# Side-chain preferences of a minibinder against UPF0201 protein AYL29_010580

The target was UPF0201 protein AYL29_010580, from unclassified Candidatus Bathyarchaeota.

Target sequence: MSETCKVRVYAELNPTEDRSKVEKAMHSIVPSAEIRLVEEPGFRYLIGEAEGLDALKRLKAMLEARRIRDAARAVLLRWMESNRVVMYFNKQAAYMGRISFSEPSGESPLGPIRVEVETENPRSVIDWLTSKSGST

Starting minibinder: MKRLRVVSVEIEVDRQGKPVLKLTFEDEDGNRTVAYVPFWELEEIEAALALLRKGRKKIPIEEREVESDDDIEEAARKAREKLLEEARQ

Here is the predicted structure of the unmutated complex.
């Protein structure tokens, strides 16, 4: 069965942040994301869009390299919804090329990076993200 | 438009131990608001953590007027410079 999915990545763009650096942080997780700015009264955020599990290959590799797959699985299952997987990452860590899961709020005053994977089979996406590359 | 001044700069950390700058502004009526500015460079992060280990969260900086986002960015830049100086001593 095809693993079709829509990937969205969000980050608040605070007035005191450099846009290009926030974009770099978002791309460190979803390199293929096409990013645009959304402006609301008193609020700005960046939204990136990508399609397919290929957009998540870097994330999968980073989870594997850090040898934290079991812990990541627990976090992802906690945030799983019926038709999507929701993930939160520390923005500064992402800028530096590292994965650090974040709470949705209250952890950083600049807000997290939020990643959503819209899919009919969120459990399958989680299983794939947290599996070993090449079965051993 | 009310005049704002940056009246203090402090280092804060999130739950993962990552530092940010907290800039406090004061208007003519004494009302206060806050802006948070990240550190993007490893050297800055290391210096901020070193100062925090020494119990120093306040970064001494001259009060300055703020009229635009450019002024906020400049205040943050000067705070980062001062932080690096203090960490090297």
């Amino acid at each position: 069965m095809s693993e079709t999915c829509k990937v969205r990545v969000y980050a608040e763009l605070n007035p005191t942040e450099d846009r290009s650096k926030v974009e770099k942080a978002m791309h460190s997780i979803v390199p293929s994301a096409e990013i645009r700015l959304v402006e609301e009264p008193g609020f700005r955020y960046l939204i990136g869009e990508a399609e397919g599990l290929d957009a998540l290959k870097r994330l999968k590799a980073m989870l594997e390299a850090r040898r934290i797959r079991d812990a990541a699985r627990a976090v992802l299952l906690r945030w799983m919804e019926s038709n999507r997987v929701v993930m939160y990452f520390n923005k500064q860590a992402a800028y530096m090329g590292r994965i650090s899961f974040s709470e949705p709020s209250g952890e950083s005053p600049l807000g997290p990076i939020r990643v959503e994977v819209e899919t009919e089979n969120p459990r399958s996406v989680i299983d794939w993200l947290t599996s070993k590359s090449g079965s051993t | 438009m009310k005049r704002l001044r940056v009246v203090s700069v402090e280092i804060e950390v999130d739950r993962q131990g990552k530092p940010v700058l907290k800039l406090t502004f004061e208007d003519e009526d004494g009302n206060r608001t806050v802006a948070y500015v990240p550190f993007w460079e490893l050297e800055e992060i290391e210096a901020a953590l070193a100062l925090l280990r020494k119990g120093r969260k306040k970064i001494p900086i001259e009060e300055r007027e703020v009229e635009s986002d450019d002024d906020i960015e400049e205040a943050a830049r000067k705070a980062r410079e001062k932080l690096l100086e203090e960490a090297r001593q």

All structures and binding outcomes described here were predicted computationally, and none was measured.

## The loops facing target Tyr95 and Glu107

The first variant, E41L, was predicted to bind far worse than the starting design, which remained the current lead. Binder Glu41, in a loop, had only grazed target Lys21 and Tyr95, yet with leucine no reliable complex was modelled. The contacts explained little, although an acidic group may suit the nearby lysine.

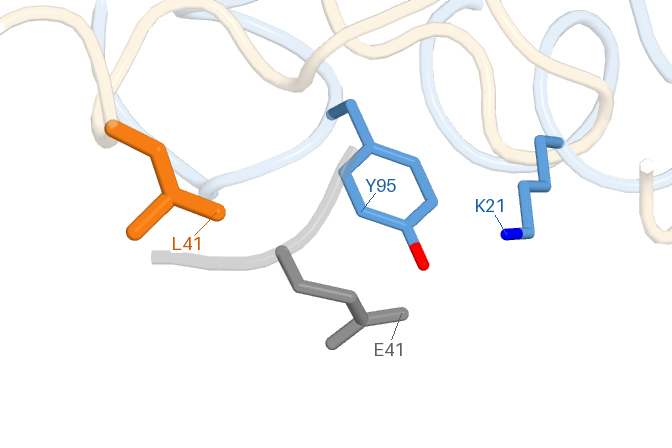
E41L laid onto the earlier design's pose near target Lys21 and Tyr95, with the old side chain gray, the new one orange and target residues blue. In every panel, a dashed line is a polar contact in that particular model; the description keeps to bonds found in a majority of the models.

R15E+K18T+L42I also scored far below the current lead. Binder Arg15 had made a backbone hydrogen bond with target Glu107, Lys18 had lain near the like charge of target Arg98, and Leu42 had rested on target Met96. The variant could not be placed with confidence, and no single edit could be blamed.

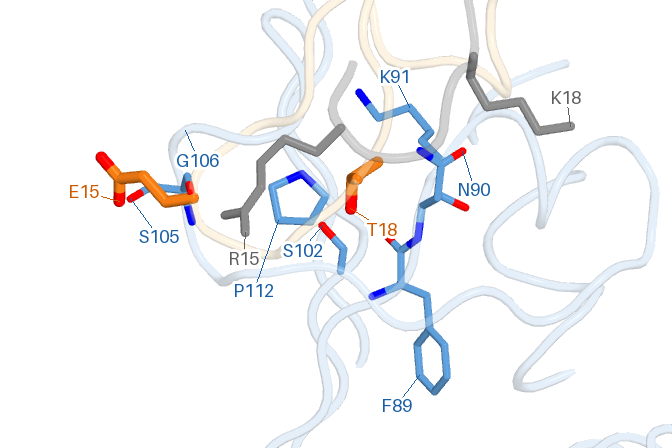
R15E and K18T superimposed on the earlier pose, with target residues including Asn90, Ser102 and Gly106.

With W40Q, computed binding went down sharply. The large indole of binder Trp40 had lain against Lys21, Val22 and Tyr95 on the target's helices. Glutamine, smaller and more polar, probably could not cover this surface, and the binder's position became uncertain.

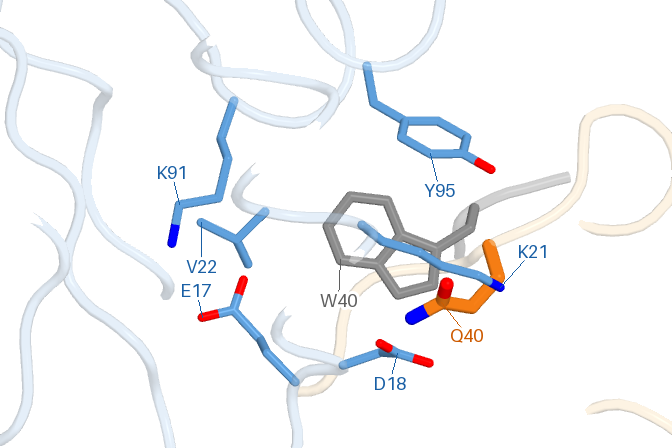
W40Q on the earlier pose, among target Lys21, Val22, Lys91 and Tyr95.

F39H was a much poorer predicted binder. In the same binder loop, Phe39 had hydrogen-bonded to target Gln92 through its backbone, whereas the variant had no dependable binding mode. Histidine offers the same backbone, so its polarity may have been responsible.

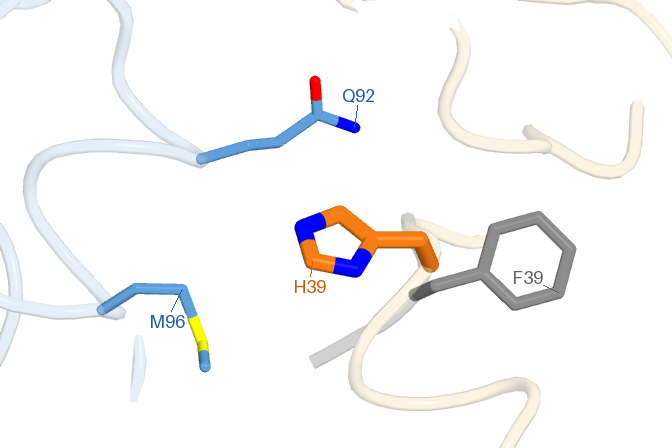
F39H beside target Gln92 and Met96.

Q16D scored below the current lead. Binder Gln16, in the loop between the first two strands, had hydrogen-bonded to target Asn90, Ser100, Glu107 and the backbone of Phe101. Aspartate gave no convincing complex, plausibly because its side chain cannot donate hydrogen bonds and would be repelled by target Glu107.

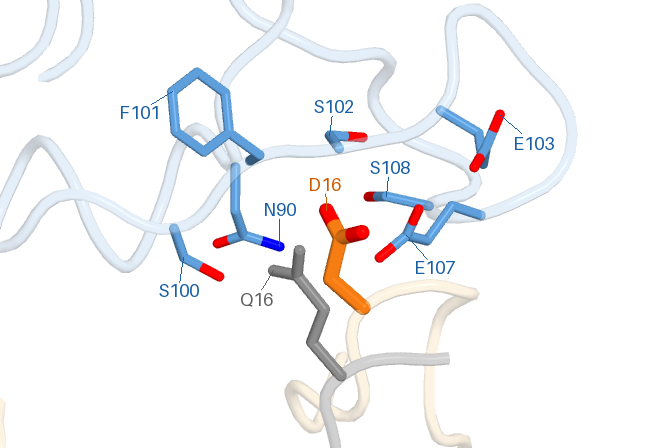
Q16D overlaid on the earlier pose, with target Asn90, Ser100, Phe101 and Glu107.

For V13R+V20I+F39G, predicted binding was far worse. Binder Val13 had made no lasting target contact, Val20 had touched target Pro109, and Phe39 had supplied the backbone bond to target Gln92. The variant's placement was unreliable. Glycine may have loosened the loop, but the effects of the edits could not be separated.

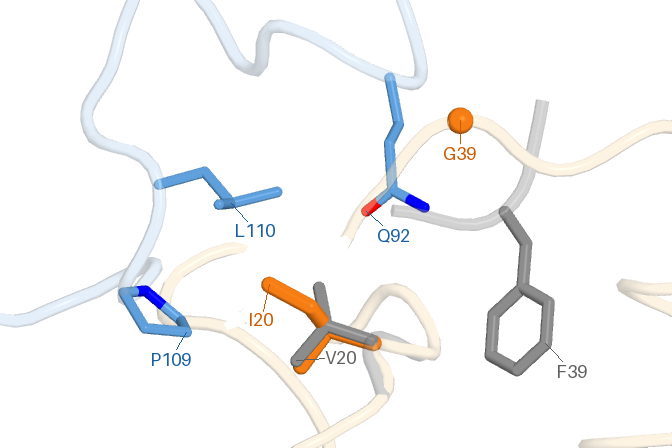
V20I and F39G on the earlier pose, near target Gln92, Pro109 and Leu110.

F39L scored far above the starting design and became the current lead. Binder Leu39 kept the backbone bond to target Gln92, and the differences appeared elsewhere. Binder Trp40 reached target Lys91, while Ile72 and Ala76 in the second helix met target Pro15 and Thr16, respectively. Binder Lys18 no longer lay close to target Arg98, and Gln16 lost its bond to target Asn90. A hydrophobic side chain smaller than phenylalanine may have let the whole binder settle more snugly.

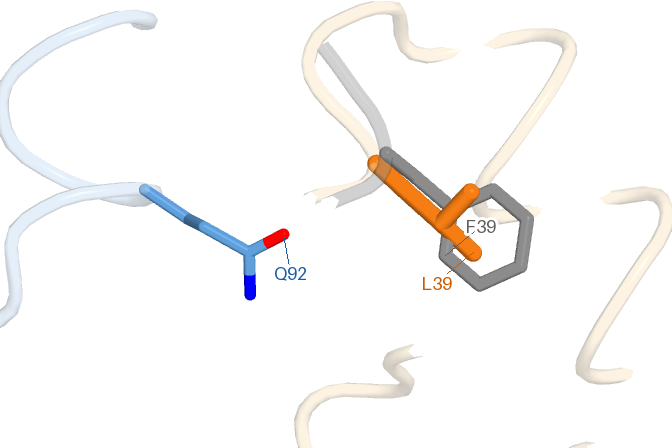
F39L next to target Gln92.

## The surface around target Asn90, Gln92 and Tyr95

Added to this new current lead, K18F drove computed binding far down. Binder Lys18, on the second strand, had leaned against target Asn90, and with phenylalanine no trustworthy arrangement emerged. That modest contact did not account for the size of the loss.

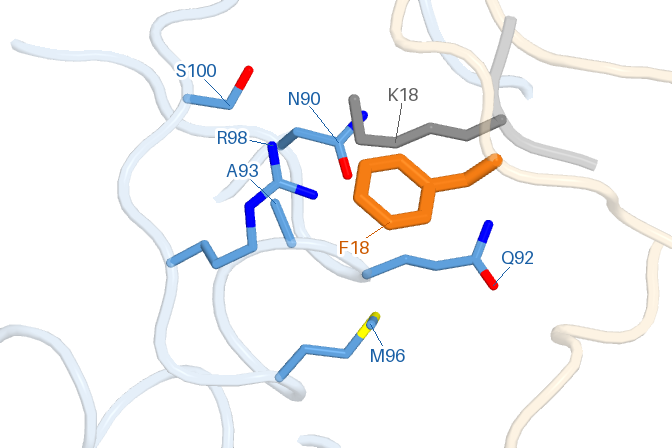
K18F with target Asn90, Gln92, Ala93 and Arg98.

P38N was likewise predicted to bind far worse. Binder Pro38, just after the third strand, had nestled among target Glu17, Gln92 and Leu110, while the asparagine variant found no well-defined position. Proline probably provided both a nonpolar surface and a rigid entry into the loop carrying binder Trp40.

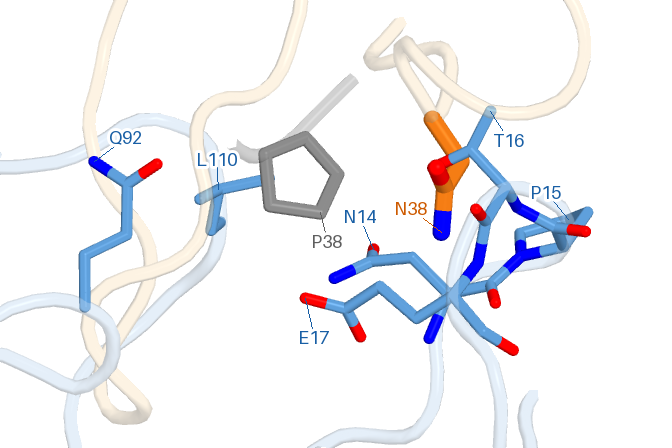
P38N laid onto the earlier pose, near target Thr16, Glu17, Gln92 and Leu110.

E41D left computed binding about level and was not retained. In the current lead, binder Glu41 both hydrogen-bonded to target Tyr95 and lay against it. The shorter aspartate only brushed that residue, and binder Lys18 again approached target Arg98. Considered alongside E41L, this suggested that charge or polarity mattered more than the particular bond.

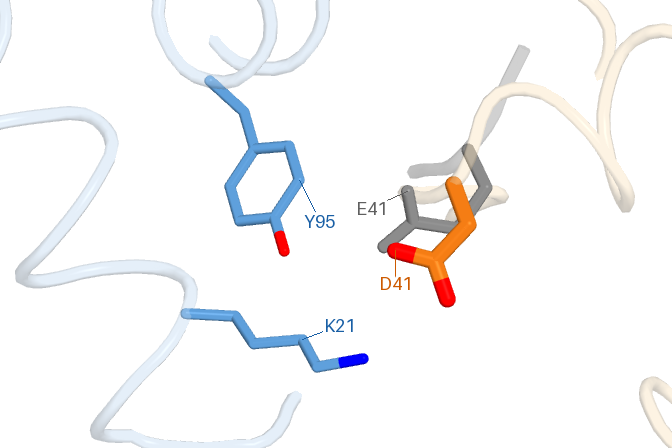
E41D near target Lys21 and Tyr95.

## The target's Thr16 loop and the adjoining patches

V37A was a better predicted binder and was carried forward. At the end of the binder's third strand, alanine touched target Thr16 as valine had. In addition, binder Glu73 gained a backbone-to-backbone hydrogen bond with target Pro15 and came against Thr16 and Glu17. The smaller side chain may have allowed the second helix to approach this target loop.

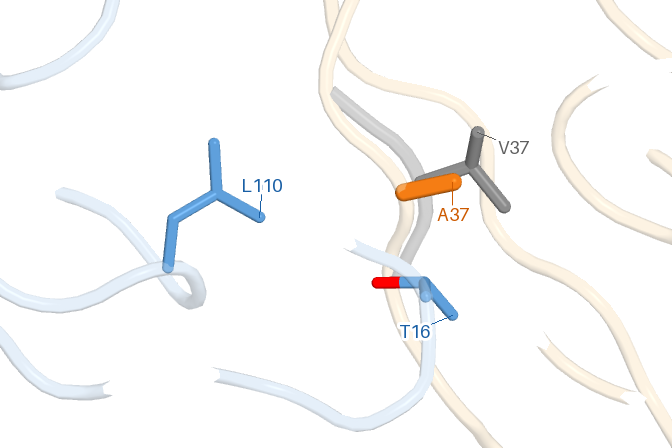
V37A with target Thr16 and Leu110.

At the same position, A37Q scored far below the current lead. Glutamine still contacted target Thr16, but the bond between binder Glu73 and target Pro15 disappeared. Farther away, binder Gln16 shifted its packing from target Glu107 to Asn90, which binder Lys18 no longer touched. The results with alanine, valine and glutamine were consistent with a site that had little room to spare.

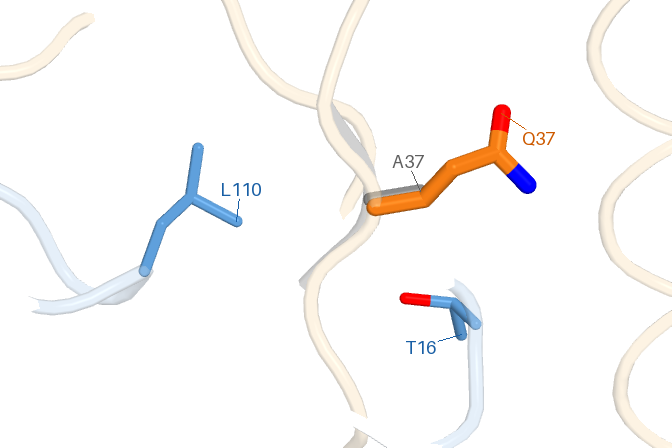
A37Q with target Thr16 and Leu110.

Computed binding went up with Q16K+K18F+E73F, which became the current lead. Binder Lys16 kept the hydrogen bond to the backbone of target Phe101, gave up the one to Ser100 and formed a salt bridge with Glu107. Binder Phe18 covered target Ala93 as well as Asn90. Binder Phe73 lay along target Thr16, Glu17 and Asp18, losing the glutamate's hydrogen bonds but removing a negative charge beside Asp18. Elsewhere, binder Asp14 gained a hydrogen bond to target Asn90, Pro38 met target Thr16, and Asp69 met target Pro15.

Better charge matching was a plausible reason, although no edit could be credited individually. K18F alone had been strongly unfavorable in an earlier background, so its effect apparently depended on the surrounding sequence.

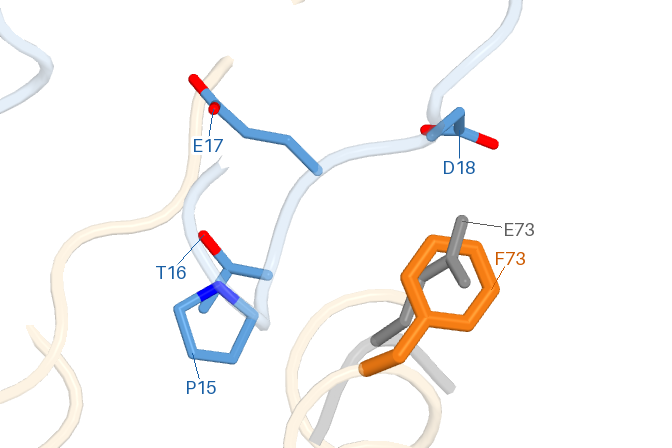
E73F alongside target Pro15, Thr16, Glu17 and Asp18.

## Aromatic side chains on the binder's face

W40L+I72V+A76Y was a far poorer predicted binder. Binder Leu40 still reached target Lys21 and Tyr95, but lacked the tryptophan's contacts with Glu17, Val22 and Lys91 and its hydrogen bond to Asp18. Binder Ile72 and Ala76 had rested on target Pro15 and Thr16, whereas their replacements merely skimmed Thr16. Loss of the indole was a likely contributor, given W40Q, though the helix edits may have shared the cost.

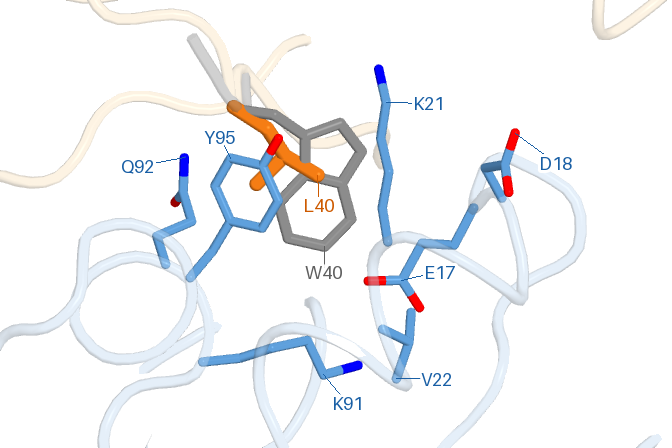
W40L among target Glu17, Asp18, Lys21, Val22, Lys91 and Tyr95.

Y36L was predicted to bind worse than the current lead. On the binder's third strand, leucine preserved both the backbone bond to target Thr16 and the contact with Pro109. Binder Arg80 gained a bond to the backbone of target Thr16, but binder Asp14 lost its bond to target Asn90 and Pro38 left target Thr16. The tyrosine may therefore have helped to position other residues.

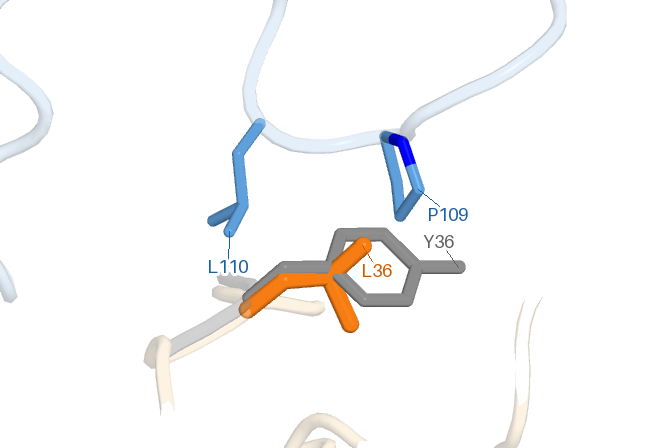
Y36L beside target Pro109 and Leu110.

F18I scored about the same as the current lead and was not adopted. Binder Ile18 touched target Gln92 instead of Asn90 and Ala93, and binder Lys16 gained a hydrogen bond to target Ser100. In this background, an aromatic ring appeared unnecessary.

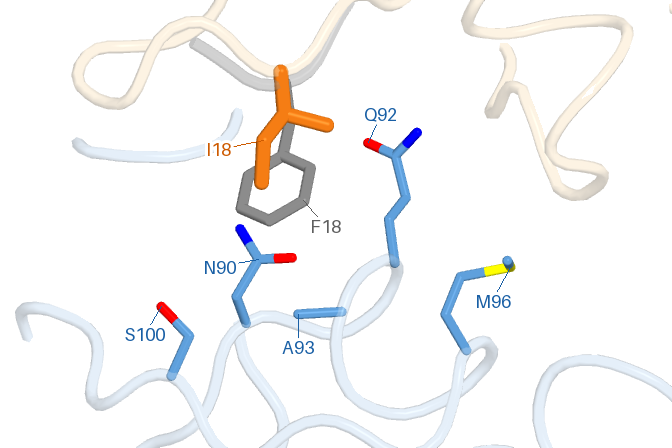
F18I near target Asn90, Gln92, Ala93 and Ser100.

## The interface as a whole

The best design overall carried Q16K+K18F+V37A+F39L+E73F. It was predicted to bind far better than the starting design, and its interface was modelled with confidence.

Final sequence: MKRLRVVSVEIEVDRKGFPVLKLTFEDEDGNRTVAYAPLWELEEIEAALALLRKGRKKIPIEEREVESDDDIFEAARKAREKLLEEARQ

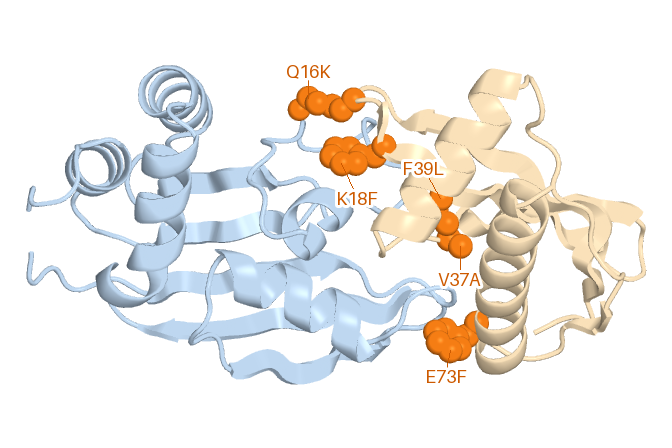
The final complex, with the target pale blue, the binder pale orange and side chains that differ from the start as orange spheres.

The predictions favored an interface built on binder positions 36 to 41: tyrosine at 36 against target Pro109, a small alanine at 37 against target Thr16, proline at 38, leucine at 39, tryptophan at 40 across the target's helices, and either acidic residue at 41 near target Lys21 and Tyr95. Around this core, they favored a hydrogen-bond donor at binder position 16, facing target Phe101 and Glu107. Lysine there, a hydrophobic residue at 18 and phenylalanine at 73 were supported only in combination.

The changes to avoid, judged by computed binding, were aspartate at binder position 16, phenylalanine introduced alone at 18, smaller nonaromatic residues at 36 or 40, polar replacements at 37 to 39, and leucine at 41.